A nanobody against a DUF982 domain

The surface this nanobody covers is mostly helical, with loops at its edge, and it mixes hydrophobic side chains with charged ones. It belongs to a DUF982 domain-containing protein from Phyllobacteriaceae. Every structure and outcome here is a model's prediction, untested by experiment.

Target: MAGEAAVQFSVSVWVRDGEIGVSPISTVEEALAFIKEWPVDKRGPLYFVASNSLESAVSKSIAADEARARFMDFCDEAGVLAEGRIAL

Starting nanobody: QVQLQESGGGLVQAGGSLRLSCAASGSISEIYLMGWYRQAPGKQRELVAHSYIDGRTKYADSVKGRFTISRDNAKNTVYLQMNSLKPEDTAVYYCNAVVIEGDDGAQDYWGQGTQVTVSS

Here is the predicted structure of the unmutated complex.
Amino acid sequence: MAGEAAVQFSVSVWVRDGEIGVSPISTVEEALAFIKEWPVDKRGPLYFVASNSLESAVSKSIAADEARARFMDFCDEAGVLAEGRIAL
Amino acid sequence: QVQLQESGGGLVQAGGSLRLSCAASGSISEIYLMGWYRQAPGKQRELVAHSYIDGRTKYADSVKGRFTISRDNAKNTVYLQMNSLKPEDTAVYYCNAVVIEGDDGAQDYWGQGTQVTVSS
Repeated sequence: MAGEAAVQFSVSVWVRDGEIGVSPISTVEEALAFIKEWPVDKRGPLYFVASNSLESAVSKSIAADEARARFMDFCDEAGVLAEGRIAL
Repeated sequence: QVQLQESGGGLVQAGGSLRLSCAASGSISEIYLMGWYRQAPGKQRELVAHSYIDGRTKYADSVKGRFTISRDNAKNTVYLQMNSLKPEDTAVYYCNAVVIEGDDGAQDYWGQGTQVTVSS
């Protein structure tokens, strides 16, 4: 569990965490941990594509940044994608 | 299984226009979205535009006002009209589709890509 090398994104994905906070998601494993908390009744098509892509990136079947693109699409549809730290 | 076929790429002068097409074929249940991504050498693949099943569209900020995505649901085809092209738009453009598979699933499909080169 701990100590395994994380699969890095080349650019972090910034997500909203709570009322005013933003947090960077920098690895495939961090993105998977984030998405696993998403409510079951709110999981639409982009959730499943992001989940599958991230799992494929863990197994190195696809590049991490390919999974990053799908994770960003999910976050945007879910309303949790931050465009960096300068959101108003 | 779904196959995506892009067409319409090529070489164009800055300020010019191109129209890309992408047709989906095969065992197609229901397409949640179709869209376009692009990747220049040494850069990440980035979203250009999405067209959702409900008719909504999304665009990258860098292309808003210049590119228009449209969709012909009867032909399972998406188009990208690219106007006012700039050298920075040079990339391989990939078609993408997300296909709904039952109540709790979806599958992601990608085309092979089409080169767009904008010369100054």

Residues are numbered sequentially along each chain, with no antibody scheme. At the start, the binder's Y32 and L33 in CDR1 and V98, I100, D104 and A106 in CDR3 cover the target's P45, L46, F48 and V49. The binder's Y37, N96 and D108 meet the target's R70, and its K58 pairs with the target's D76. Each round alters the best design so far and is judged against it.

What does G105N, in CDR3, do to target engagement? Prediction: probably no change. The glycine only grazes the target's F48, while asparagine hydrogen-bonds to the target's N52. An exposed hydrogen bond may gain little over bonding to water. We keep the glycine.

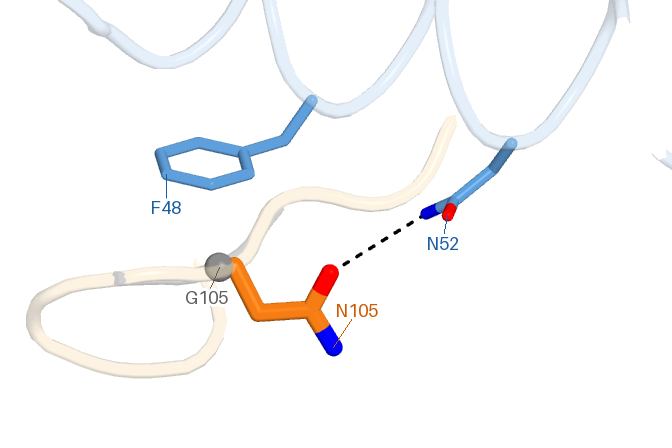
G105N near the target's F48 and N52, with the old residue gray, the new one orange and target residues blue. Each close-up shows one of several predicted models, with close polar atoms joined by dashes; only those that persist from model to model count as bonds in the text.

Which binds more tightly, the variant with Y32R and D108I or the best design so far? Prediction: the best design so far, by a wide margin. The variant cannot be placed reliably on the target. Y32 lies against the target's P45 and L46 and hydrogen-bonds to its E77, while D108 forms a salt bridge with its R70. Losing either the ring or the charge could be responsible, and we take neither change.

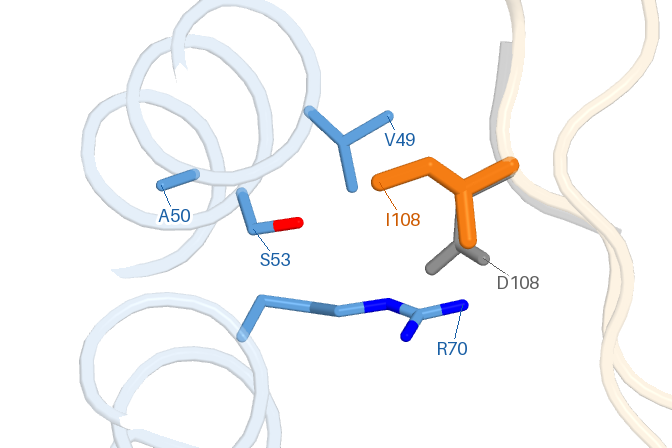
D108I laid onto the earlier design's pose, near the target's V49 and R70.

Do N96D and V98I, both in CDR3, make a stronger binder, a weaker one, or neither? Prediction: a stronger binder. At 96, a hydrogen bond to the target's R70 becomes a salt bridge. At 98, the larger isoleucine keeps contact with the target's V49 and also reaches R70. Charge pairing and fuller packing could both help, and this round cannot separate them. We carry both forward.

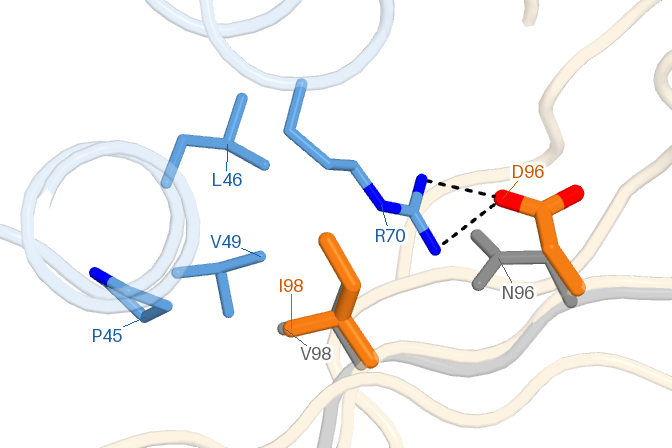
N96D and V98I beside the target's V49 and R70.

How do H50Y and G105Y affect engagement? Prediction: probably much weaker engagement. H50, in CDR2, now only skims the target's R70 and D73, as G105 skims its F48. With tyrosines at both, no dependable binding arrangement emerges. Such light contacts do not explain the loss, though crowding is possible. Both changes are dropped.

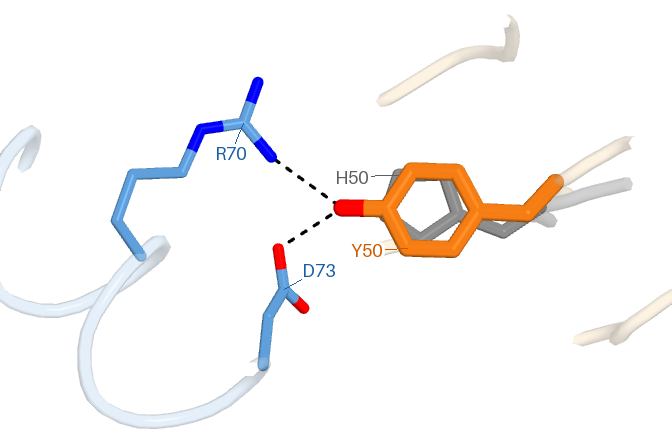
H50Y near the target's R70 and D73.

Does the variant with A97D and A106V bind more tightly than the best design so far? Prediction: no, far less tightly. These CDR3 alanines sit by the target's R70 and P45 respectively, and the variant's position on the target is uncertain. Residue 97 usually faces into a nanobody's core, so a charge there may disturb the fold, though the valine could also contribute. Both alanines stay.

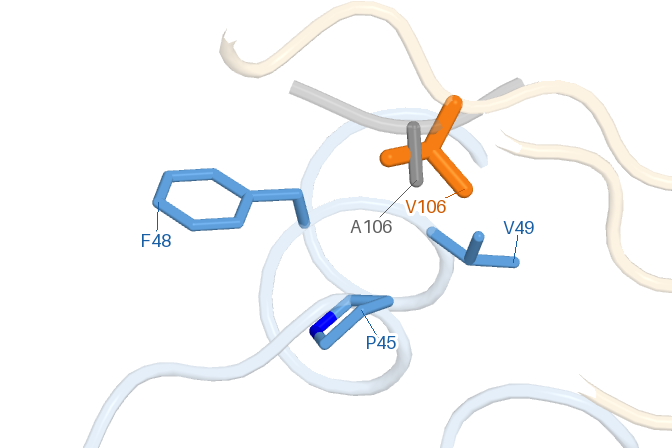
A106V near the target's P45, F48 and V49.

Where do Y32H and D108V fall: stronger, weaker or unchanged? Prediction: a much weaker binder. No convincing complex forms. Histidine offers a smaller ring to the target's P45 and L46, and valine cannot pair with its R70. The same two positions are again altered together, so the blame remains unassigned, and we discard the pair.

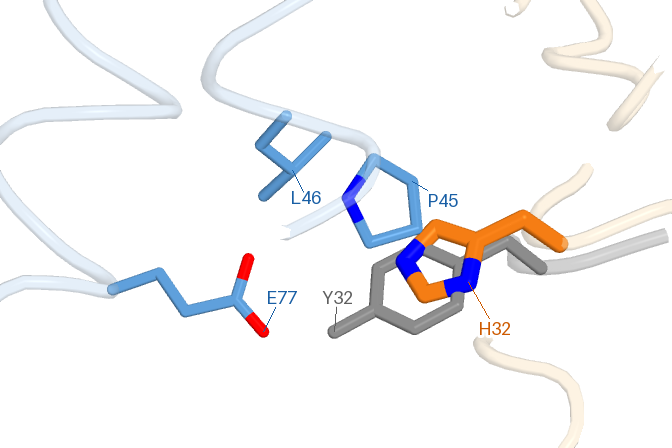
Y32H near the target's P45, L46 and E77.

What does D108Q alone mean for engagement? Prediction: probably weaker engagement. The aspartate touches the target's V49 and pairs with R70, but also lies near the target's like-charged E66. Glutamine keeps the V49 contact and removes the repulsion, yet makes no bond to R70. That loss seems to outweigh the relief, so we pass on glutamine.

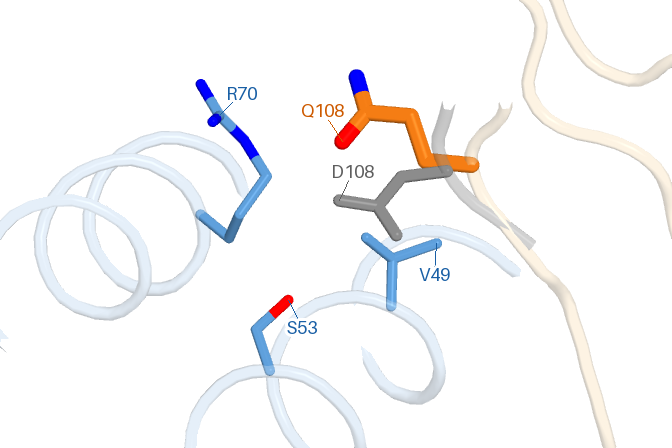
D108Q near the target's V49, S53 and R70.

Which holds the target more tightly, the variant with Y52F and A106Y or the best design so far? Prediction: neither; they look equivalent. In CDR2, Y52 brushes the target's L46 and E77, while phenylalanine makes no lasting contact. Tyrosine at 106 keeps the target's P45 and adds F48, but the binder's Y32 loses its hydrogen bond to the target's E77. Gains and losses may cancel, and neither change is kept.

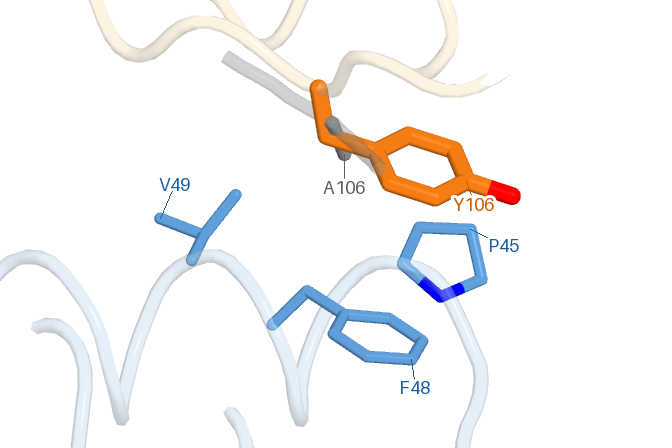
A106Y beside the target's P45, F48 and V49.

Is the D108S variant a stronger binder, a weaker one, or the same? Prediction: a stronger binder. Serine trades the salt bridge to the target's R70 for a hydrogen bond, keeps touching V49, and ends the repulsion from E66. The binder's L33 and I98 also settle against the target's L46. Unlike glutamine, this short side chain sheds the charge while still holding R70, which may explain the difference. We keep S108.

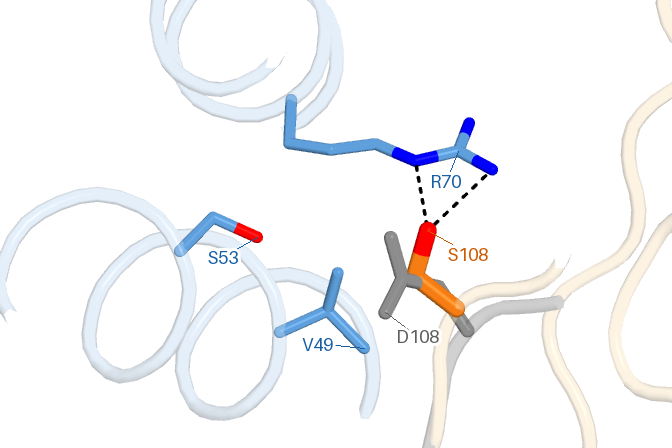
D108S near the target's V49, S53 and R70.

What happens to engagement with D96F? Prediction: it probably weakens. Phenylalanine still rests against the target's R70, but the salt bridge goes, as does the binder's Y37 hydrogen bond to the backbone of the target's A69. The aspartate apparently earns its place despite sitting near the target's acidic D73, and it stays.

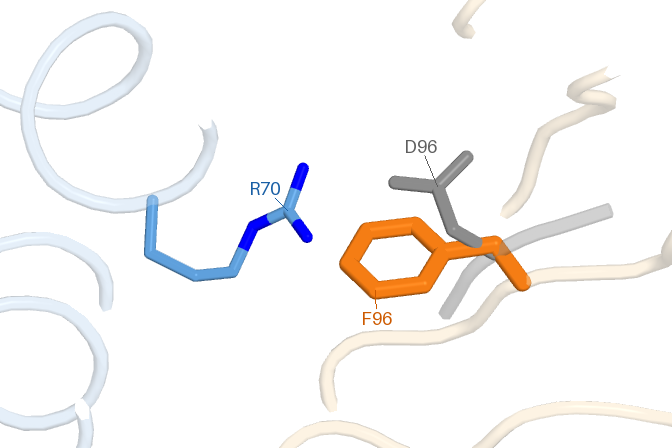
D96F beside the target's R70.

Which is the tighter binder, the variant with L33F and I98W or the best design so far? Prediction: the best design so far, by a long way. L33 and I98 both touch the target's L46, and I98 also spans its V49 and R70. With aromatic rings here, the binder finds no reliable seat, perhaps because the space is already filled. We retain the smaller residues.

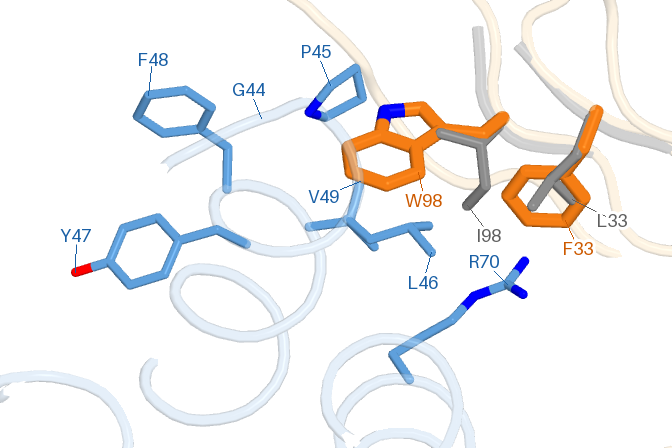
L33F and I98W laid onto the earlier design's pose, near the target's L46, V49 and R70.

How would you class D96N with S108D: stronger, weaker or unchanged? Prediction: a much weaker binder. The salt bridge to the target's R70 moves from 96 to 108, leaving a hydrogen bond at 96, and the binder's L33 loses the target's L46. This is the starting design plus V98I, which suggests that isoleucine alone does not deliver the gains, and that the acid is better placed at 96. We keep D96 and S108.

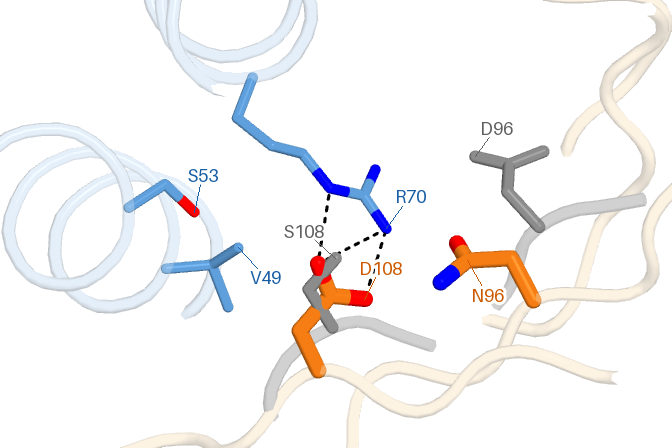
D96N and S108D near the target's V49 and R70.

What is the consequence of K58R, in CDR2, for engagement? Prediction: probably stronger engagement. Arginine preserves lysine's salt bridge with the target's D76 and also lies against I86 and A87 in the target's C-terminal loop. The binder's Y59 gains a backbone hydrogen bond with I86, and its Y37 bonds to the target's R85. Arginine's broad, flat tip may help seat that loop. R58 goes forward.

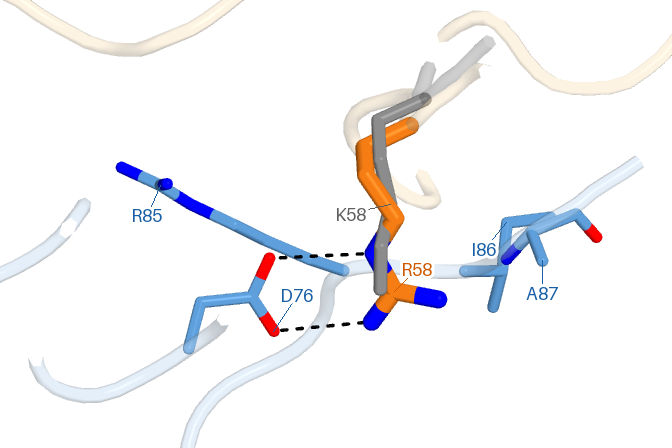
K58R with the target's D76, I86 and A87.

Between the R58W variant and the best design so far, which binds more tightly? Prediction: the best design so far, by a large margin. Tryptophan touches the target's R85 but gives up the D76 salt bridge and the contacts with I86 and A87. A flat surface without the positive charge seems insufficient, so arginine stays.

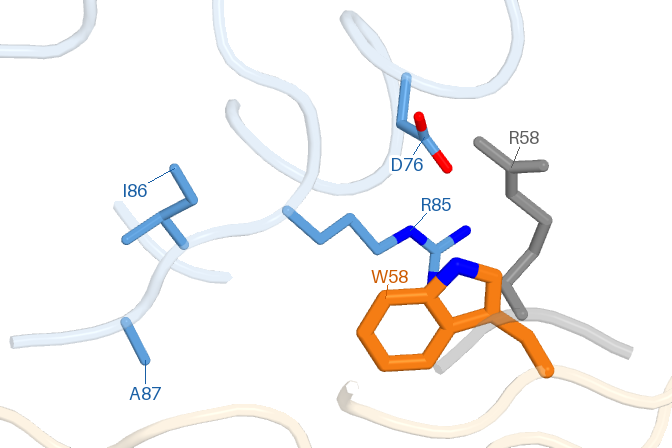
R58W near the target's D76, R85, I86 and A87.

Do D96K and S108I give a stronger binder, a weaker one, or no change? Prediction: a much weaker binder. The model cannot settle on a complex. Both original residues bond to the target's R70, whereas lysine would bring a like charge and isoleucine has no polar group. Either could be costly, and neither is adopted.

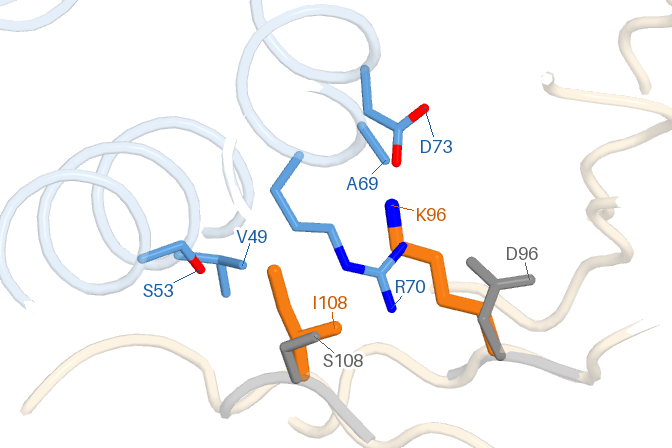
D96K and S108I laid onto the earlier design's pose, near the target's R70 and D73.

How does engagement respond to H50R and D96W? Prediction: it probably becomes much weaker. No trustworthy placement results. Tryptophan removes the D96 salt bridge with the target's R70, while arginine puts a long, positive side chain where H50 only skirts R70 and the target's D73. Crowding or repulsion may contribute, and both changes are left behind.

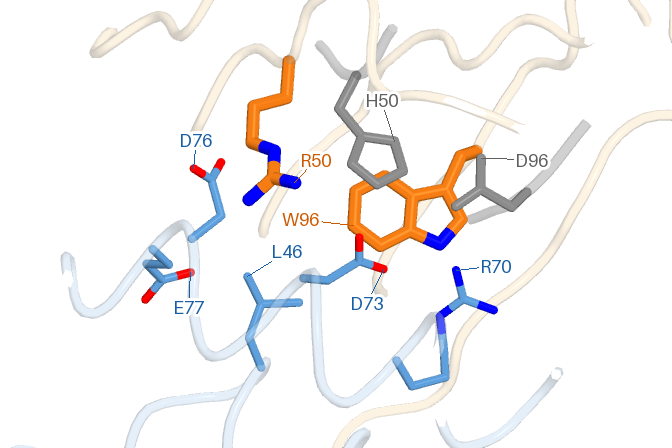
H50R and D96W near the target's R70, D73 and D76.

The best design overall carries K58R, N96D, V98I and D108S. It is predicted to bind far better than the start, with a confidently modelled interface.

Final nanobody: QVQLQESGGGLVQAGGSLRLSCAASGSISEIYLMGWYRQAPGKQRELVAHSYIDGRTRYADSVKGRFTISRDNAKNTVYLQMNSLKPEDTAVYYCDAIVIEGDDGAQSYWGQGTQVTVSS

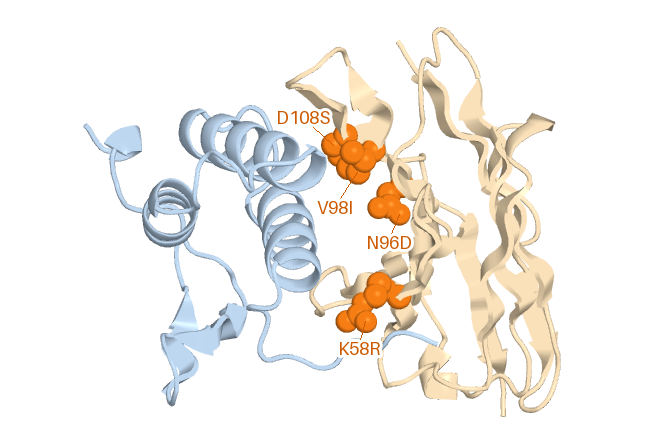
The final complex, with the target pale blue, the binder pale orange and side chains that differ from the start as orange spheres.

So what does this target want? The predictions favor surrounding its R70 with an acid at binder position 96 and a small, neutral hydrogen-bonding residue at 108, where an acid would lie near the target's E66. They favor arginine at 58, pairing with the target's D76 and lying against its C-terminal loop. The binder's Y32, L33, I98 and A106 cover the target's hydrophobic P45, L46 and V49, while its Y37 bonds to the target's A69 backbone, D73 and R85.

The predictions argue against losing the acid at 96, glutamine at 108 and tryptophan at 58. Replacing Y32, burying a charge at 97, hydrophobic residues at 108 and extra bulk at 33, 50 or 98 also look risky, though each was tried only alongside another change.